Substitutions in a minibinder against a DUF4404 domain-containing protein

The target was a DUF4404 domain-containing protein from Gammaproteobacteria. The binding site was a helical surface on which glutamates and aspartates lay among a few nonpolar residues.

Target sequence: MLPKEKIKGLISELHEKLSATDSSPEQDLLMAQLQAQLDSWEGPKPANGDIKDVVQELLEELEEKHPKAARVMLEILESLGHLGL

Starting minibinder, 92 residues: HRRLSREEQERRVREIEEQLRESLRVNKRLPKRLKKRGVARARARARAEGLSPAEEERRVQEAIRRAKERAPKRRERVLRNHAQMIARVLAS

Folding the sequences together gives this model.
């Protein structure tokens, strides 16, 4: 599986894990930024480290109250690391 | 696939600019909220680890510094992303 397709699937899974939960303005903004980074991602690697920065911020917002979503975030970070980020 | 007309491109760009204004408005308020949450998180973790009050305060100051460093980066990220969205619409 291509790294981008794996990350796309993990972001979809993240949306599902968060869909039935309360959110905050912080979480909402970061989730929208994550999706925007995915949507603007062209080619085999992201254009810059913005997607990693968003994922790290989102992980910090989610790790306490949403441990299952945080585990998905960690998989996204690992996959980004394989792309050199 | 139908190419976008000039009028459709202009409409889509206006929508993206409105989205940008909203994102920037939220992003102006967000640093205070994220700092507050980061400080609370740092205190809770330090206390769970049994750290001294001095060590807890160091962790809190690190959380504050991190929040201050992230805010301008988040703003630039919002600007870059919306510029890319507009460029894609204009290339359509």
């Amino acid at each position: 599986m291509l790294p981008k397709e794996k990350i796309k699937g993990l972001i979809s899974e993240l949306h599902e894990k968060l869909s039935a939960t309360d959110s905050s303005p912080e979480q909402d903004l970061l989730m929208a930024q994550l999706q925007a980074q995915l949507d603007s991602w062209e080619g085999p690697k992201p254009a810059n480290g913005d997607i990693k920065d968003v994922v790290q911020e989102l992980l910090e917002e989610l790790e306490e109250k949403h441990p299952k979503a945080a585990r998905v975030m960690l998989e996204i970070l690992e996959s980004l690391g394989h792309l050199g980020l | 696939h139908r190419r976008l007309s000039r009028e459709e491109q202009e409409r889509r760009v206006r929508e993206i600019e409105e989205q940008l204004r909203e994102s920037l408005r939220v992003n102006k308020r967000l640093p205070k909220r994220l700092k507050k949450r980061g400080v609370a998180r740092a205190r809770a973790r330090a206390r769970a680890e049994g750290l001294s009050p001095a060590e807890e305060e160091r962790r809190v100051q690190e959380a504050i510094r991190r929040a201050k460093e992230r805010a301008p980066k988040r703003r630039e990220r919002v600007l870059r992303n919306h510029a890319q969205m507009i460029a894609r619409v204009l290339a359509s």

All structures and binding outcomes were computational estimates, and none was measured. Each variant was made from, and compared with, the best design up to that point, called the parent. All substitutions were in the binder, which met the target through two helices.

Predicted affinity after changing arginine 77 to phenylalanine was far lower. From the second helix, Arg77 had hydrogen-bonded to target Gln33, packed against Asp50 and Val54, and formed a salt bridge with Glu57. The variant had no reliable binding pose, probably because an aromatic ring could not replace those polar bonds.

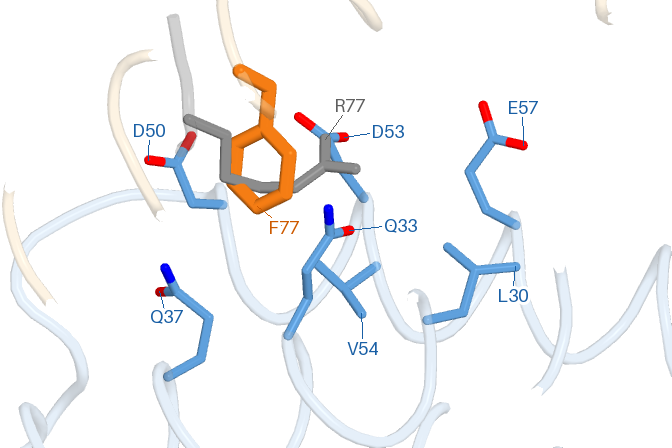
Arginine 77 to phenylalanine near target Gln33, Asp50, Val54 and Glu57, with the old side chain gray, the new one orange and target residues blue. The close-ups each come from a single predicted structure, whose polar contacts are dashed; some don't hold up in repeat predictions, and the text doesn't count them.

Arginine 80 to tyrosine, in the same helix, strongly disfavored binding in the model. Arg80 had paired with target Asp50, a salt bridge that neutral tyrosine could not make, and the complex could no longer be modelled with confidence.

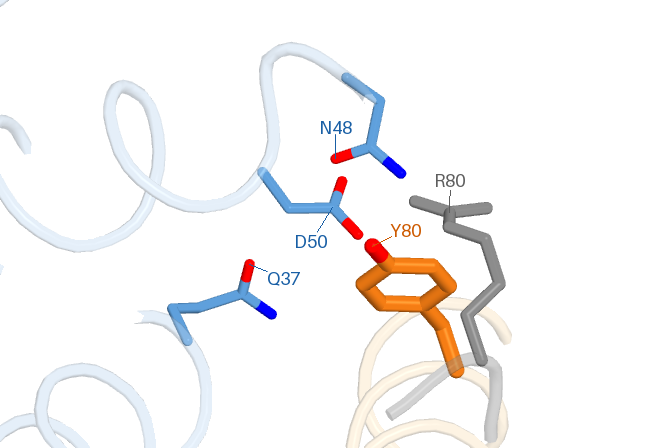
Arginine 80 to tyrosine, overlaid on the parent pose near target Asp50.

Leucine 30 to arginine was predicted to reduce affinity. This first-helix leucine had rested against target Glu26 and Leu29. No dependable pose emerged, suggesting that nonpolar packing mattered more here than an added positive charge.

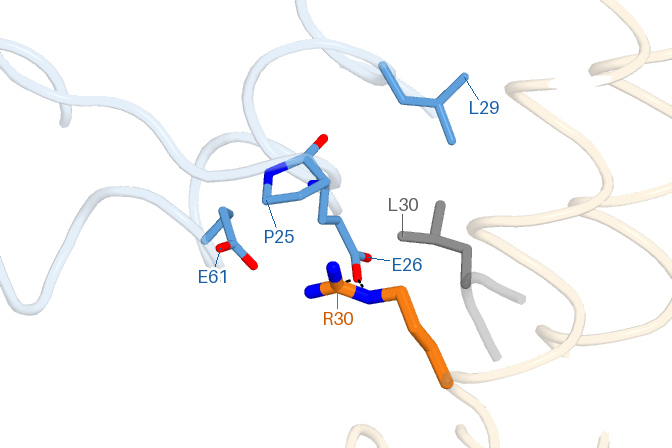
Leucine 30 to arginine near target Glu26, Leu29 and Glu61.

Arginine 45 to tryptophan was expected to weaken the complex. The substitution removed a first-helix salt bridge to target Glu63, and the binder's placement became uncertain. The bulky, uncharged ring apparently offered no adequate replacement.

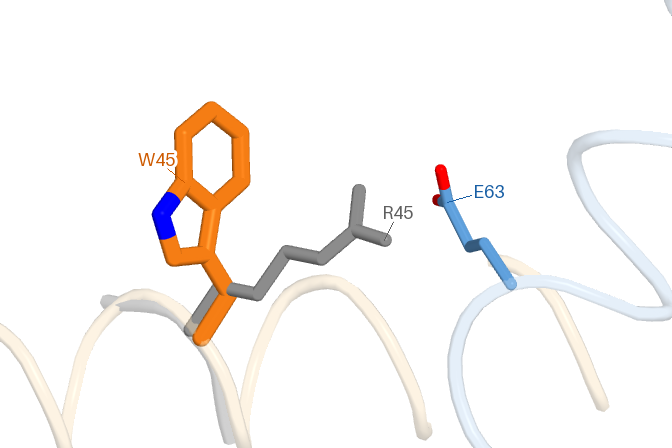
Arginine 45 to tryptophan, overlaid on the parent pose near target Glu63.

Computed affinity following arginine 88 to leucine fell sharply. Near the end of the second helix, Arg88 had hydrogen-bonded to the backbone of target Asp39 and paired with Glu42. A leucine side chain could do neither, which may explain why no convincing pose was found.

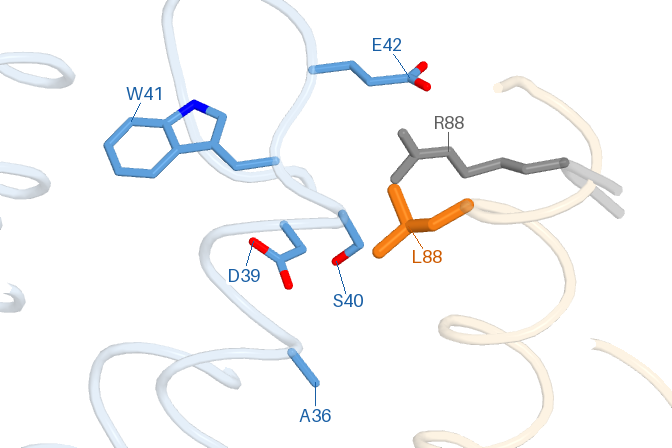
Arginine 88 to leucine, overlaid on the parent pose near target Asp39 and Glu42.

Leucine 30 to histidine disfavored predicted binding. As with arginine, a more polar residue replaced the leucine beside target Glu26 and Leu29, and the pose was unresolved. Both results pointed to a preference for nonpolar packing here.

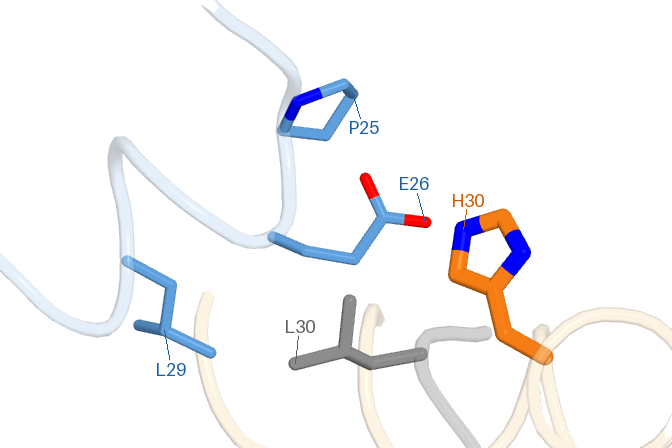
Leucine 30 to histidine, overlaid on the parent pose near target Glu26 and Leu29.

Combining asparagine 27 to glycine, leucine 34 to phenylalanine, arginine 66 to lysine and arginine 77 to lysine was predicted to lower affinity. Asn27 had only grazed target Leu29, and Arg66 had no lasting contact. Leu34 had packed against target Glu26 and Glu61, while Arg77 had held its polar network. The variant lacked a reliable pose, and no single substitution could be blamed.

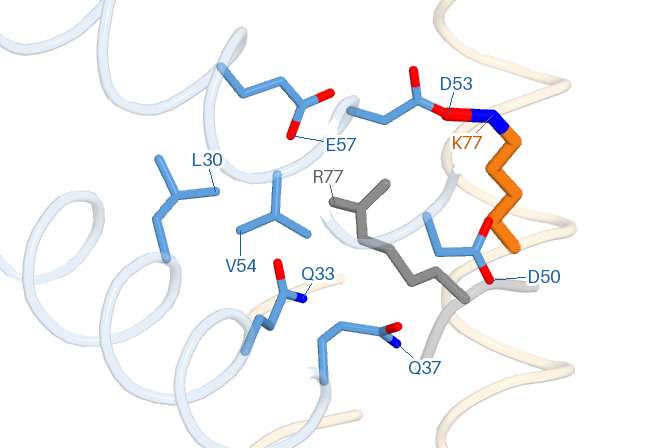
Arginine 77 to lysine near target Gln33, Asp50, Val54 and Glu57.

Arginine 33 to glutamine was expected to strengthen the complex, and this variant became the parent. In the first helix, Arg33 had packed against target Pro25 and Glu26 and formed a salt bridge with the latter, whereas glutamine only brushed Glu26. Binder Arg66 gained a salt bridge to target Glu60, which may have compensated, but the local contacts did not explain the improvement.

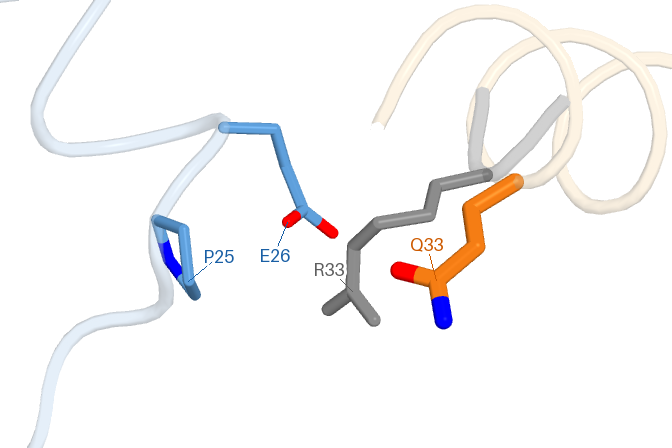
Arginine 33 to glutamine near target Pro25 and Glu26.

Modelled affinity after lysine 73 to glutamine was lower. The second-helix lysine had made marginal contact with target Asp53, and glutamine made no persistent contact, while binder Arg88 gained packing against target Ser40. These small changes explained little, although losing positive charge near an acidic surface may have contributed.

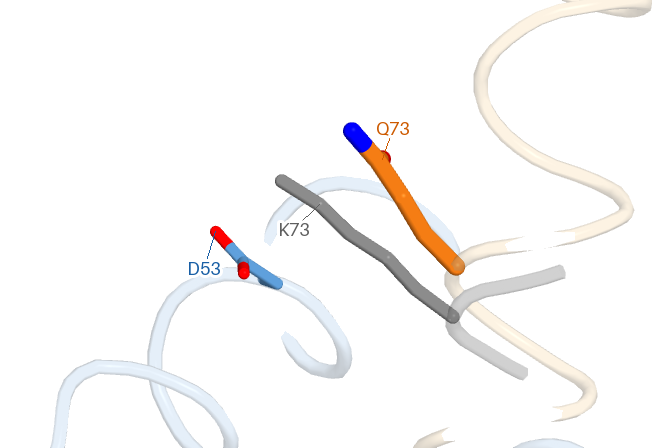
Lysine 73 to glutamine near target Asp53.

Together, leucine 30 to phenylalanine, leucine 34 to arginine, arginine 66 to tryptophan and arginine 88 to leucine strongly disfavored binding in the prediction. The set replaced both leucines lying against target Glu26, the new salt bridge to Glu60 and a by now faint contact with Asp39. No credible pose remained, and the individual effects could not be separated.

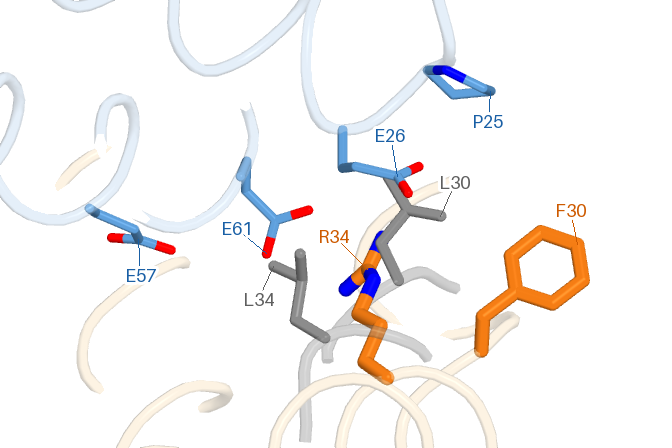
Leucine 34 to arginine and leucine 30 to phenylalanine, overlaid on the parent pose near target Glu26, Glu57 and Glu61.

Arginine 41 to tyrosine was predicted to enhance affinity greatly, and it was carried forward. This first-helix arginine had formed salt bridges with target Glu60 and Glu61. Tyrosine instead packed against Leu59, Glu60 and Glu63, plausibly using its ring to cover nonpolar surface.

The wider interface also rearranged and may have shared in the gain. Binder Arg29 paired with target Glu26, binder Gln33 hydrogen-bonded to target Glu61, and binder Leu34 packed against target Glu57. Binder Arg45 lost its salt bridge to target Glu63, and binder Arg66 and Arg70 lost theirs to Glu60.

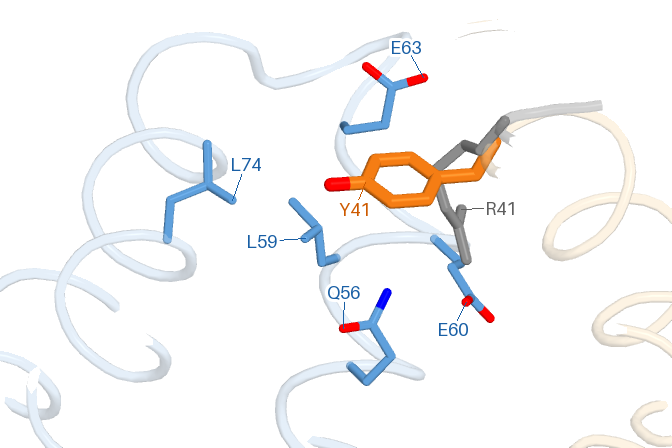
Arginine 41 to tyrosine near target Leu59, Glu60 and Glu63, with the old binder overlaid on the new pose.

Arginine 70 to alanine was expected to weaken the complex considerably. From the second helix, Arg70 had lain across target Asp53, Gln56 and Glu57 and paired with Asp53. Alanine scarcely reached Glu57. New contacts from binder Arg66 to target Glu60 and binder Arg77 to target Val54 apparently could not offset the lost reach and charge.

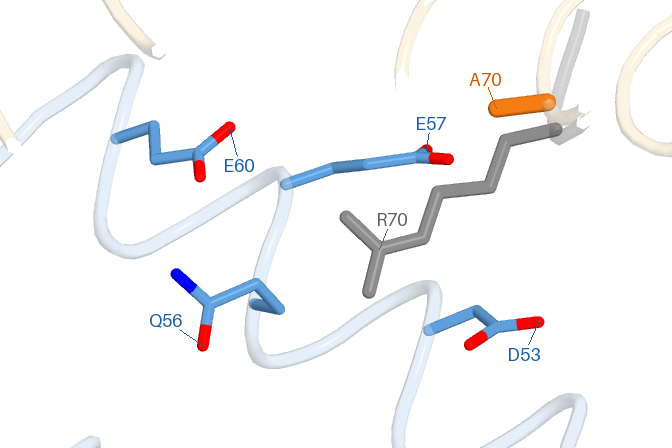
Arginine 70 to alanine near target Asp53, Gln56 and Glu57.

Predicted affinity following arginine 70 to glutamate was much lower, with no trustworthy pose. In this parent's arrangement, the substitution would have placed a negative charge beside target Asp53 and Glu57, probably turning attraction into repulsion.

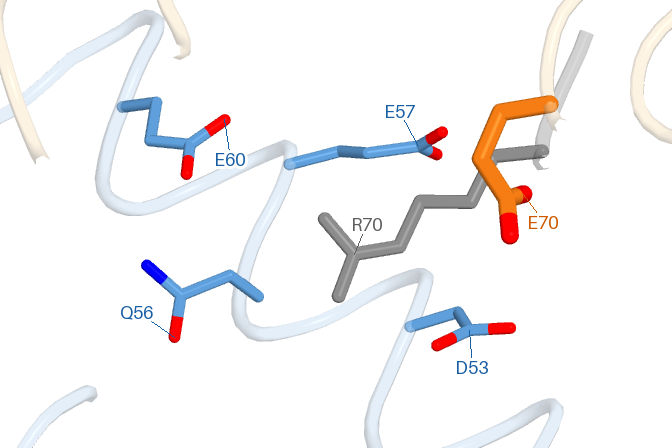
Arginine 70 to glutamate, overlaid on the parent pose near target Asp53, Gln56 and Glu57.

A variant joining glutamate 22 to proline, glutamine 33 to arginine, arginine 74 to glutamine and valine 78 to proline heavily disfavored modelled binding. Glu22 and Val78 had made only glancing contacts. Binder Gln33 had hydrogen-bonded to target Glu61, and Arg74 had engaged target Leu29, Gln33 and Glu57. The pose became indeterminate. Prolines within both helices may have disrupted the fold, though neither was tested alone.

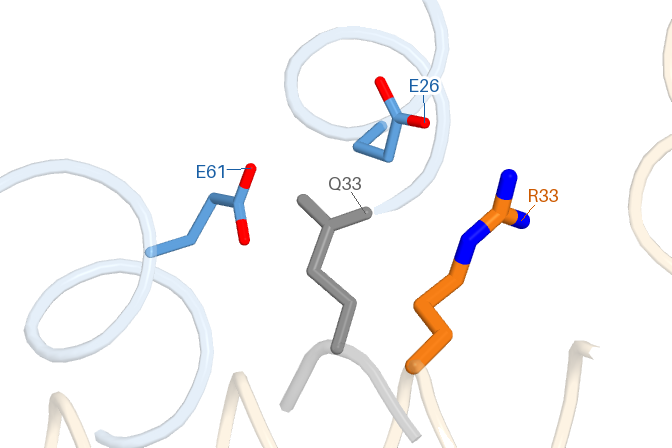
Glutamine 33 to arginine, overlaid on the parent pose near target Glu26 and Glu61.

Leucine 34 to arginine was predicted to reduce affinity substantially. Leucine had packed against target Glu57, whereas arginine hydrogen-bonded to that residue's backbone and paired with Glu61. Binder Arg77 also gained packing against target Val54. The added polar bonds apparently did not repay the loss of compact nonpolar contact, even among acidic neighbors.

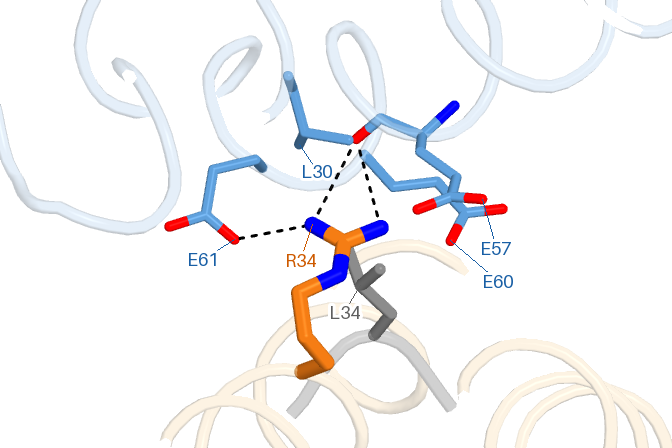
Leucine 34 to arginine near target Glu57, Glu60 and Glu61.

Arginine 77 to leucine was expected to weaken the complex. Leucine kept the packing against target Gln33 but lost the hydrogen bond to it and the salt bridges to Asp50 and Glu57. Binder Arg66 and Arg70 gained salt bridges to target Glu60 and Glu57, respectively, while Arg70 and Lys73 lost theirs to Asp53. As with phenylalanine, a nonpolar side chain seemed a poor fit for this polar patch.

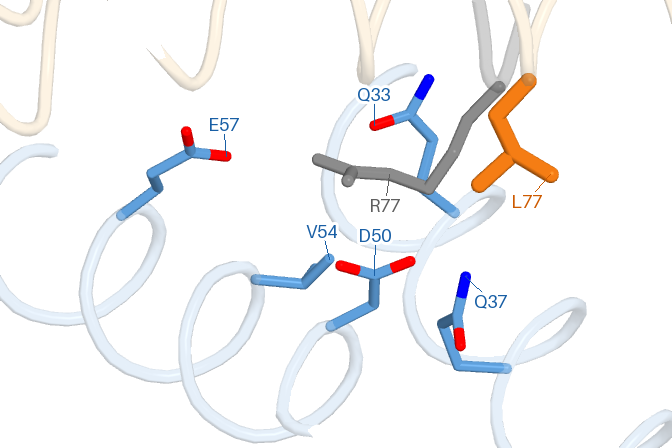
Arginine 77 to leucine near target Gln33, Asp50 and Glu57.

Computed affinity after proline 31 to alanine, glutamine 33 to arginine, tyrosine 41 to arginine and arginine 74 to methionine was higher, and this variant became the parent. Position 31 made no stable target contact with either residue, though alanine generally suits a helix better. Restored Arg33 paired with target Glu26 and Glu61. Restored Arg41 exchanged tyrosine's packing for salt bridges to Glu63 and Glu64 and a hydrogen bond to the Glu60 backbone. Met74 gave up arginine's contacts with target Leu29 and Gln33 and packed against Glu57 in place of a salt bridge.

Binder Leu30 gained packing against target Glu61, and Leu34 against Glu60 and Glu61, while binder Arg70 left target Asp53. Closer seating of the leucines may have helped, but no substitution could be credited individually.

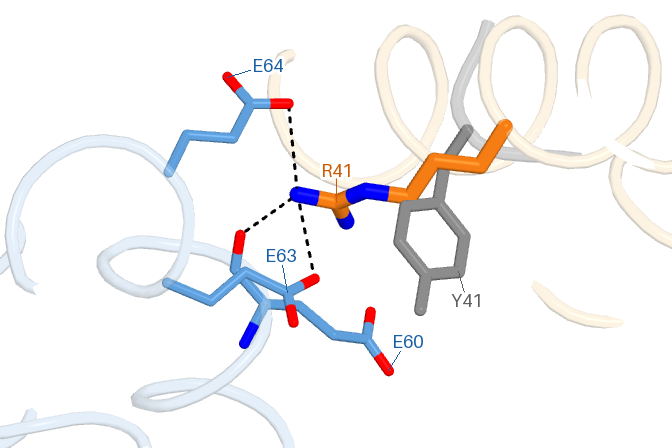
Tyrosine 41 to arginine near target Glu60, Glu63 and Glu64, with the old binder overlaid on the new pose.

Arginine 70 to glutamate, made in this new parent, had a roughly neutral influence on predicted binding and was not retained. Arg70 had packed against target Glu57 and paired with Glu60. The variant adopted a different pose in which glutamate packed against and hydrogen-bonded to target Gln33. Its tolerance this time may therefore have depended on finding an uncharged partner.

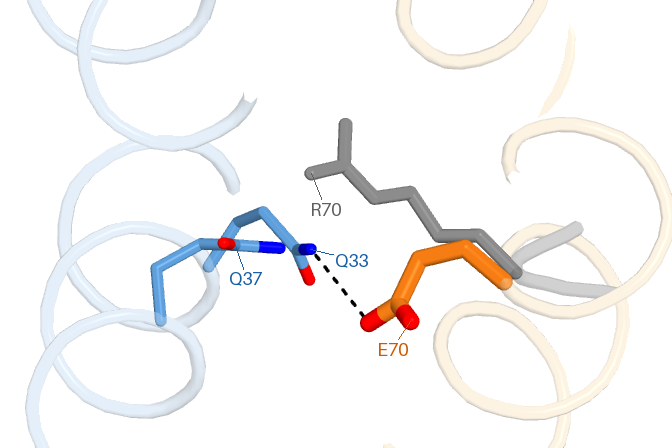
Arginine 70 to glutamate near target Gln33 and Gln37, with the old binder overlaid on the new pose.

Valine 26 to tryptophan, leucine 34 to glutamate, arginine 41 to leucine and arginine 70 to lysine were together predicted to reduce affinity sharply. Val26 had nestled against target Pro25, Glu26 and Leu29, Leu34 had lain among target glutamates, and both arginines had made salt bridges. No pose could be assigned reliably. Crowding at 26, repulsion at 34 and lost charge at 41 were all plausible but unseparated causes.

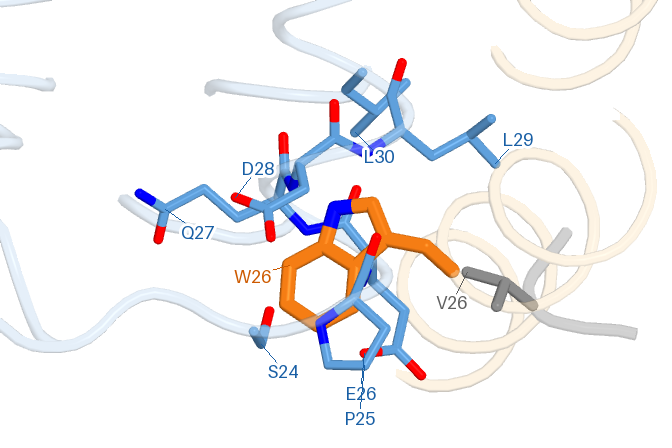
Valine 26 to tryptophan, overlaid on the parent pose near target Pro25, Glu26 and Leu29.

The best design overall was the parent carrying Ala31 and Met74, with a confidently modelled interface and far better predicted binding than the start. Because positions 33 and 41 had returned to arginine, it differed from the start only by proline 31 to alanine and arginine 74 to methionine.

Final sequence: HRRLSREEQERRVREIEEQLRESLRVNKRLAKRLKKRGVARARARARAEGLSPAEEERRVQEAIRRAKERAPKMRERVLRNHAQMIARVLAS

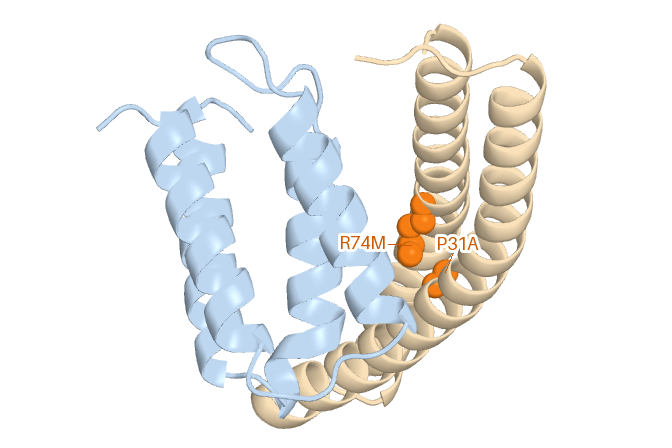
The final complex, with the target pale blue, the binder pale orange and side chains differing from the start as orange spheres.

Overall, the predictions favored nonpolar packing flanked by positive charge. Binder Val26, Leu30, Leu34 and Met74 covered target Pro25, Leu29 and Leu30 and packed along the glutamates at 26, 57, 60 and 61. Around them, binder Arg29, Arg33, Arg37 and Arg41 paired with target Glu26, Glu61, Glu63 and Glu64. On the second helix, arginine was favored at 77, reaching target Gln33 and Glu57, at 80, reaching Asp50, and, depending on the pose, at 70. Positions 33 and 41 were more flexible, with glutamine and tyrosine each favored in an earlier parent.

The predictions argued against polar or charged replacements for binder Leu30, arginine at 34, and nonpolar or aromatic residues at 77 and 80. They also disfavored removing positive charge at 45, 73 or 88 in the parents tested and, less conclusively, introducing prolines into the helices. An added salt bridge did not by itself mean better predicted binding, particularly where it displaced a packed leucine.